Engineer: The target is a SnoaL-like domain-containing protein from Pseudovibrio.

Target sequence: METAYTIANRINSFFQNLDEGQWKTAQESLFDPVYLEDALCGAEPACQTSPQLAMDRMKAFLTRFDASLHYISNIIVESQEQKACARLYSTRTYHKTGASPPGFLKIYGIYEMSLVNSGGQWQIDFLKFSERFREGSSALLDLEPDAE

Starting minibinder sequence: SSAERAELQRLYAAAEAITRRVVAERQTPDNPLREDDLKFLFAYGELFVRTLYRKGKTPEEIRERFEKRVRPAVKRALEKQAAEAAQ

Analyst: Every structure and binding outcome here comes from a model, and none is measured.

Engineer: The first candidate is R5P, in the binder's helix 1, where the arginine only grazes target P45. What happens?

Analyst: Predicted binding is greatly reduced, and the model finds no convincing pose. With so little contact to lose, the likely cause is proline disrupting the helix, since it lacks a backbone NH.

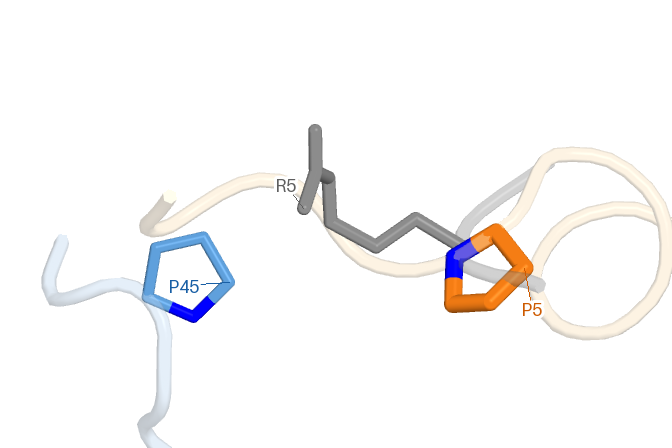
R5P laid onto the baseline pose near target P45, with the old side chain gray, the new one orange and target residues blue. Here and below, any dashes link polar atoms that lie close in one sampled model; the text follows the consensus of the predictions, so the two can differ.

Engineer: What about A43Y? That helix 2 alanine packs against target D56 and R57.

Analyst: The candidate ranks far lower and cannot be placed reliably. Alanine probably fits where the two helices approach closely, leaving no room for a ring.

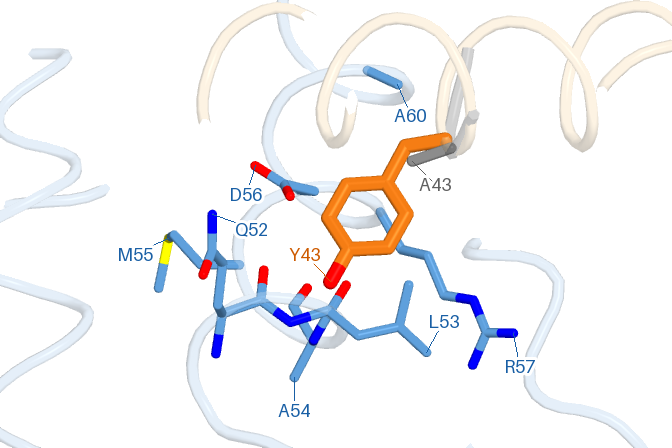
A43Y laid onto the baseline pose, with target residues including D56, R57 and A60.

Engineer: One turn earlier, binder F40 rests on target D56, K59 and A60. How does F40Y fare?

Analyst: Predicted binding is improved, making this the baseline. Tyrosine keeps that packing, reaches target E148 and hydrogen-bonds to its backbone. The added hydroxyl seems to offer a polar attachment without sacrificing the ring.

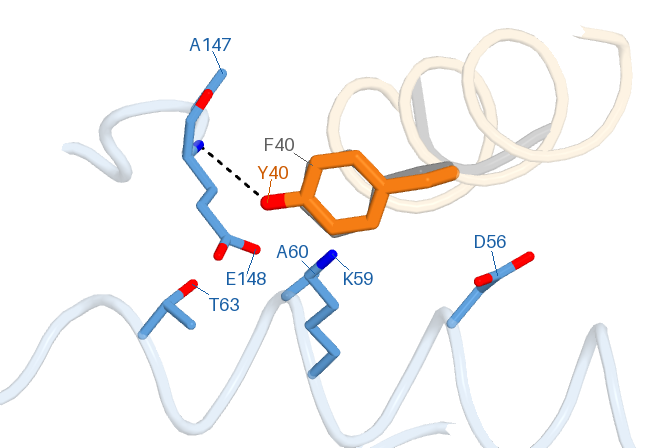
F40Y with target D56, K59, A60, T63, A147 and E148.

Engineer: And K39N next door? In this baseline the lysine only brushes target Q52 and D56.

Analyst: It ranks higher, so N39 joins Y40 in the baseline. Asparagine touches the same pair just as lightly, while binder F48 gains packing on target P145. The local contacts don't explain the improvement.

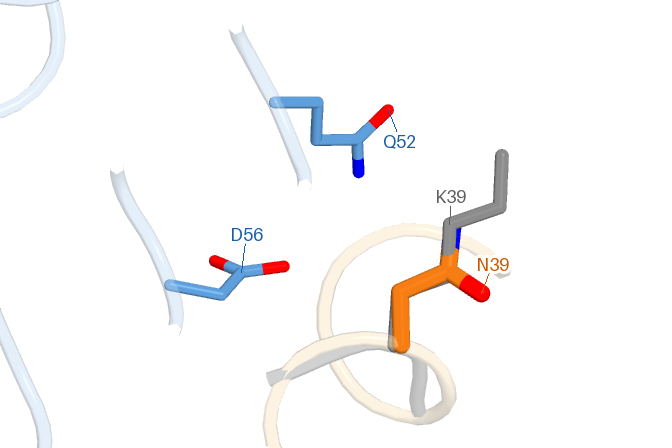
K39N beside target Q52 and D56.

Engineer: Binder Y44, also in helix 2, lies against target loop residues P145, D146 and A147. What does Y44L do?

Analyst: The predicted effect is strongly negative. Leucine packs on target A60 instead of the loop, and a new hydrogen bond from binder R76 to the target's E148 backbone doesn't compensate. The broad ring appears better suited to supporting that stretch.

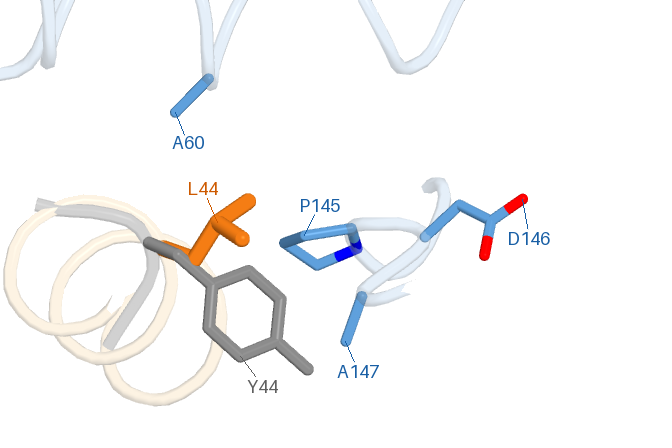
Y44L with target A60, P145, D146 and A147.

Engineer: Take A43H+F48Y+R54P, all in helix 2. A43 sits against target D56 and R57, F48 against target E144 and P145, and R54 has no stable partner.

Analyst: By the model, this is far less likely to bind, with no dependable pose. Histidine may crowd position 43 and proline may distort the helix, but their effects can't be separated from each other or from F48Y.

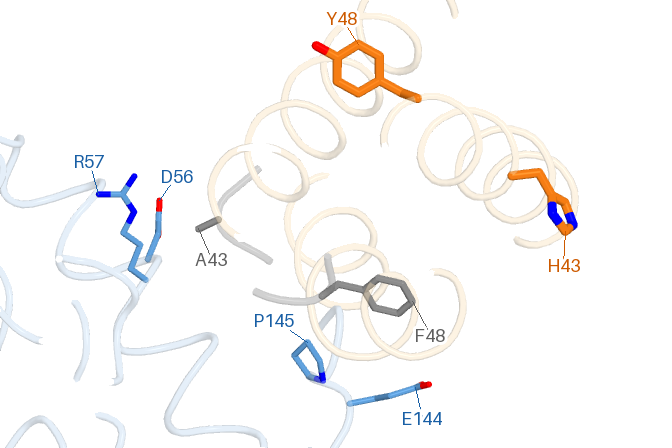
F48Y and A43H laid onto the baseline pose, with target D56, R57, E144 and P145.

Engineer: How about F48L+K55R+R76I? Besides F48's loop contacts, binder K55 packs on target D142, and R76 in helix 3 packs and forms a salt bridge with target E148.

Analyst: Predicted binding drops sharply, and the pose is unresolved. Removing both a ring and a positive charge beside the acidic loop could be responsible, though no substitution is isolated.

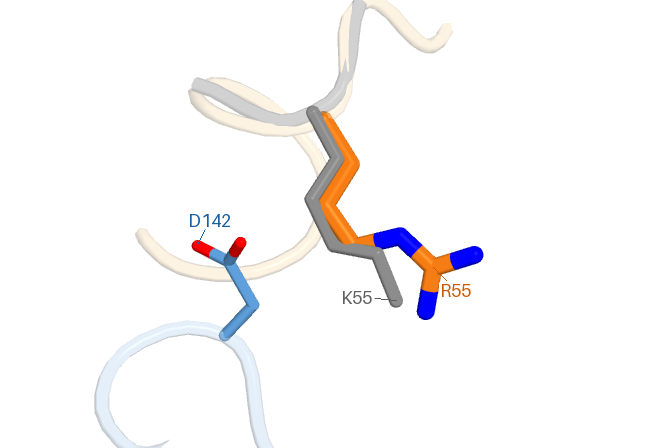
K55R laid onto the baseline pose beside target D142.

Engineer: Does R54V alone matter, given that this arginine makes no consistent target contact?

Analyst: It ranks much lower, and the model cannot settle on a pose. Baseline contacts don't account for that. Valine is a poor helix former, and losing a positive charge near an acidic surface may also hurt.

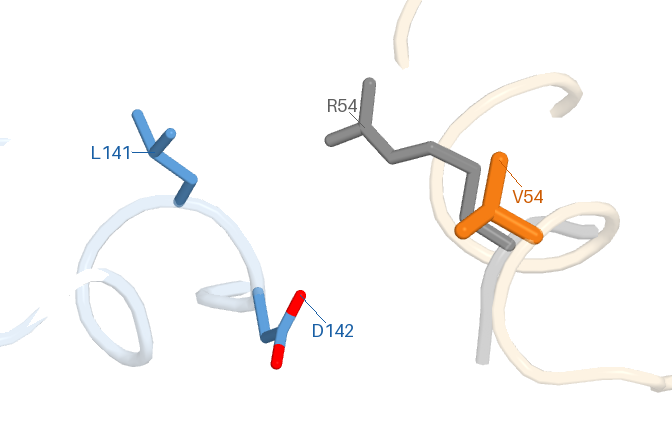
R54V with target L141 and D142.

Engineer: Binder E46, in helix 2, forms a salt bridge with target R57. What comes of E46T?

Analyst: A large reduction in predicted binding. Threonine holds no lasting contact, and binder F48 leaves target P145, although binder Y40 picks up target A147. A short, neutral side chain presumably cannot replace the charge pair.

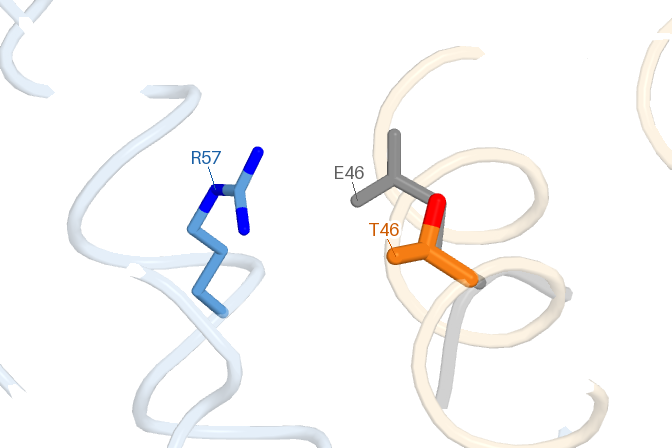
E46T beside target R57.

Engineer: And E46D, starting from that same salt bridge?

Analyst: This too ranks far below the baseline. Aspartate scarcely reaches target R57, while binder Y40 again gains target A147. It has the charge but is one methylene shorter, so the two variants suggest that glutamate's reach matters as well as its acidity.

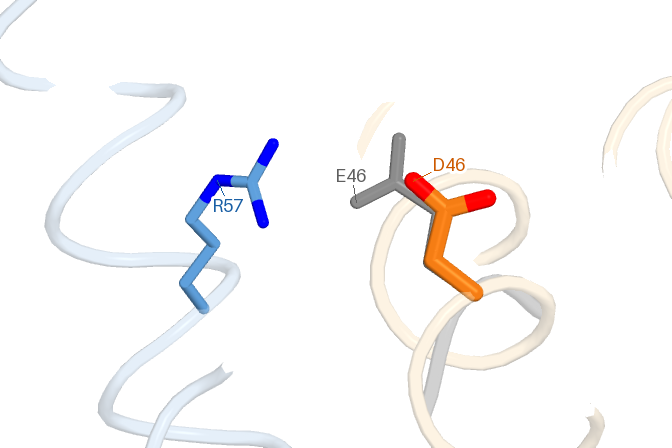
E46D beside target R57.

Engineer: What about L41R, at a helix 2 leucine that just skims target A147?

Analyst: The predicted effect is negative and large. Arginine hydrogen-bonds to the A147 backbone, but binder D36 loses its hydrogen bond to target Q52. Leucine may help support the binder's own fold, though the contacts don't establish that.

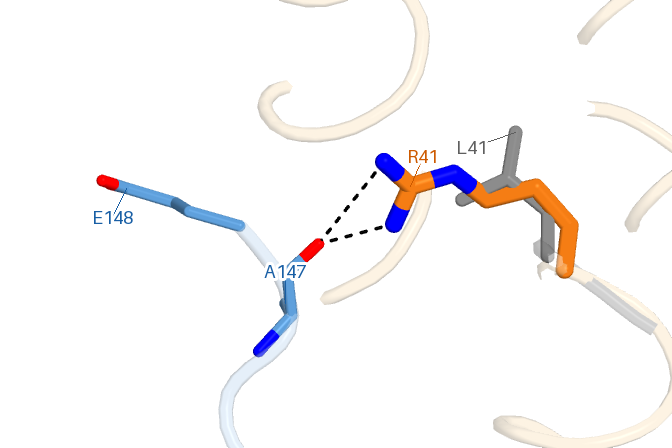
L41R near target A147 and E148.

Engineer: Consider Y40R+A43H+L47W along helix 2. Y40 packs on target D56, K59 and A60, A43 on target D56 and R57, and L47 on target A60, R64 and P145.

Analyst: The model makes it much less likely to bind and offers no trustworthy pose. Enlarging two packed positions while removing the ring from a third plausibly spoils the fit, but individual blame is uncertain.

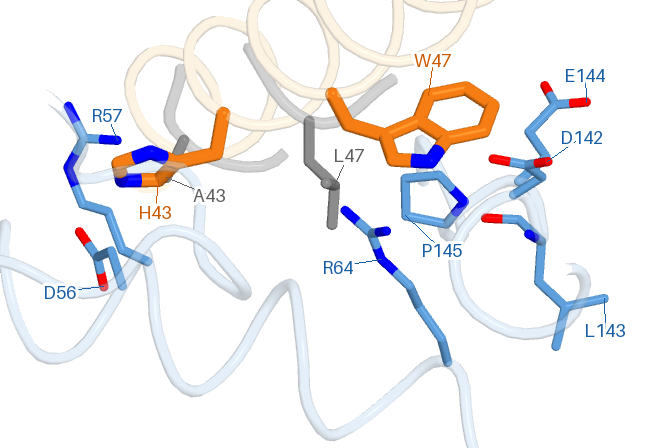
L47W and A43H, with target residues including D56, R57, R64 and P145.

Engineer: In helix 3, binder R69 forms a salt bridge with target E144. How does R69I compare?

Analyst: Predicted binding is reduced, though less severely. Isoleucine makes only glancing contact with target E144 and A147. The lost charge pair is the likely cost, perhaps cushioned because binder R65 is also placed to pair with E144.

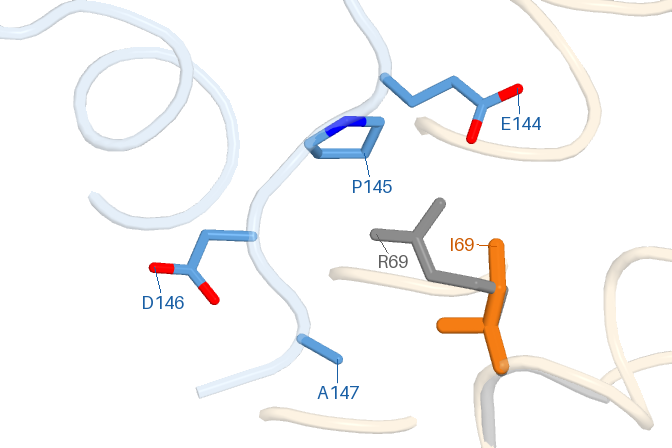
R69I with target E144, P145, D146 and A147.

Engineer: Back at binder Y40, which covers target D56, K59 and A60, what does Y40N do?

Analyst: It ranks far lower, with no clear placement on the target. Asparagine can hydrogen-bond but lacks the packing surface of phenylalanine and tyrosine. Polarity seems useful here only on top of the ring's bulk.

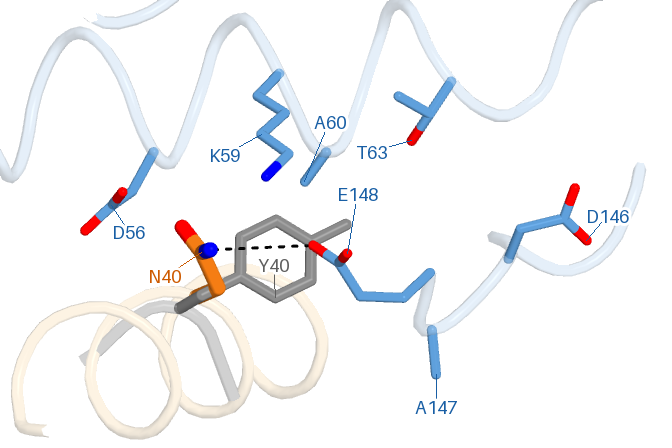
Y40N with target residues including D56, K59, A60 and E148.

Engineer: Next is L47M+R50K+A77K. L47 packs on target A60, R64 and P145, R50 lightly touches target L40, C41 and G42, and A77 in helix 3 has no regular contact.

Analyst: The predicted effect is positive, and all three enter the baseline. M47 keeps leucine's partners and adds target C41 and F61, while K50 only brushes target L40 and G42. K77 hydrogen-bonds to the backbone of target A147 and E148, and binder Y40 gains packing on A147. Flexible methionine may fill the hydrophobic recess better, and lysine may secure the target's tail, but the credit can't be divided.

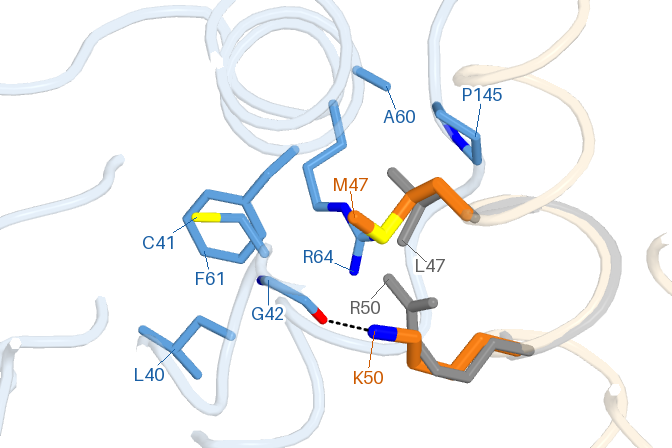
L47M and R50K with target L40, C41, G42, A60, F61, R64 and P145.

Engineer: From there, what about E46K+F48V+L52V in helix 2? E46 pairs with target R57, F48 now barely meets target E144 and P145, and L52 grazes E144.

Analyst: Predicted binding is greatly reduced, and the binder adopts a different pose. K46 packs on target E78 and hydrogen-bonds to target Q80 and the S79 backbone, while neither valine keeps a steady contact. Repulsion from R57 would fit the earlier results at position 46, but the valines could also weaken the helix.

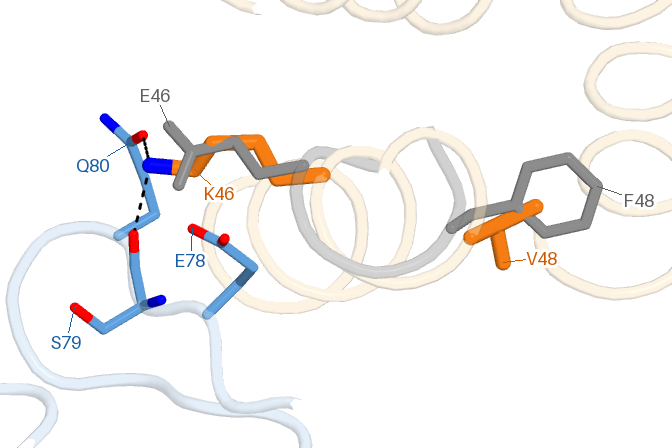
E46K and F48V, with the old binder laid onto the new pose, near target E78, S79 and Q80.

Engineer: And D36S+A43V+R69L? D36 in helix 2 hydrogen-bonds to target Q52, A43 packs on target D56 and R57, and R69 pairs with target E144.

Analyst: It ranks much lower. V43 retains the packing, but S36 and L69 hardly touch their partners. Binder L52, K55 and R76 gain contacts with the target's acidic tail. Meanwhile binder M47 and T51 lose their packing and hydrogen bond, respectively, with target R64, and binder K77 loses its bond to target A147. The missing polar links probably contribute, and valine's own effect is unknown.

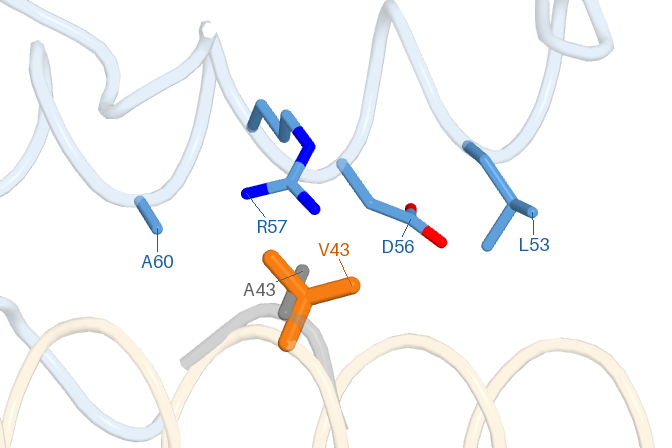
A43V with target L53, D56, R57 and A60.

Engineer: Which design comes out best overall?

Analyst: The one carrying K39N+Y40's parent substitution F40Y and L47M+R50K+A77K. Its predicted binding is far better than the start's, and its modelled interface is confident.

Final sequence: SSAERAELQRLYAAAEAITRRVVAERQTPDNPLREDDLNYLFAYGEMFVKTLYRKGKTPEEIRERFEKRVRPAVKRKLEKQAAEAAQ

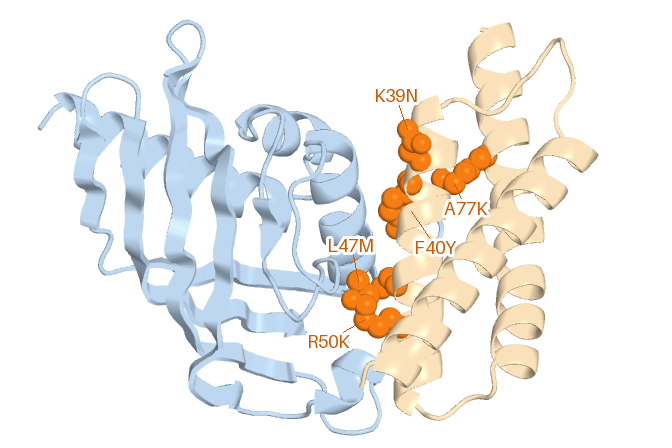
The whole final complex, with the target pale blue, the binder pale orange and side chains that differ from the start as orange spheres.

Engineer: So what does this target want from a binder?

Analyst: The predictions favor a helix laid closely along the target's Q52 to R64 stretch. On the binder, that means tyrosine at 40 over target D56, K59 and A60, small alanine at 43, and an aromatic ring at 44 against the target's P145 to A147 loop. Methionine at 47 reaches target C41 and F61, although its benefit is seen only in combination.

Around that core, they favor polar side chains long enough to meet their partners, notably binder E46 with target R57. In the final model, binder D36 and N39 hydrogen-bond to target Q52, and binder T51 to target R64. Positive residues suit the acidic loops: binder R65 and R69 pair with target E144, binder R54 now pairs with target E44, and binder K55 and K77 contact the tail.

They disfavor proline in the helices, rings at 43, losing the rings at 40 or 44, shortening E46 and removing the charge at 69. Even binder L41 and R54, with little target contact when substituted, are best kept, since replacing either sharply reduces predicted binding.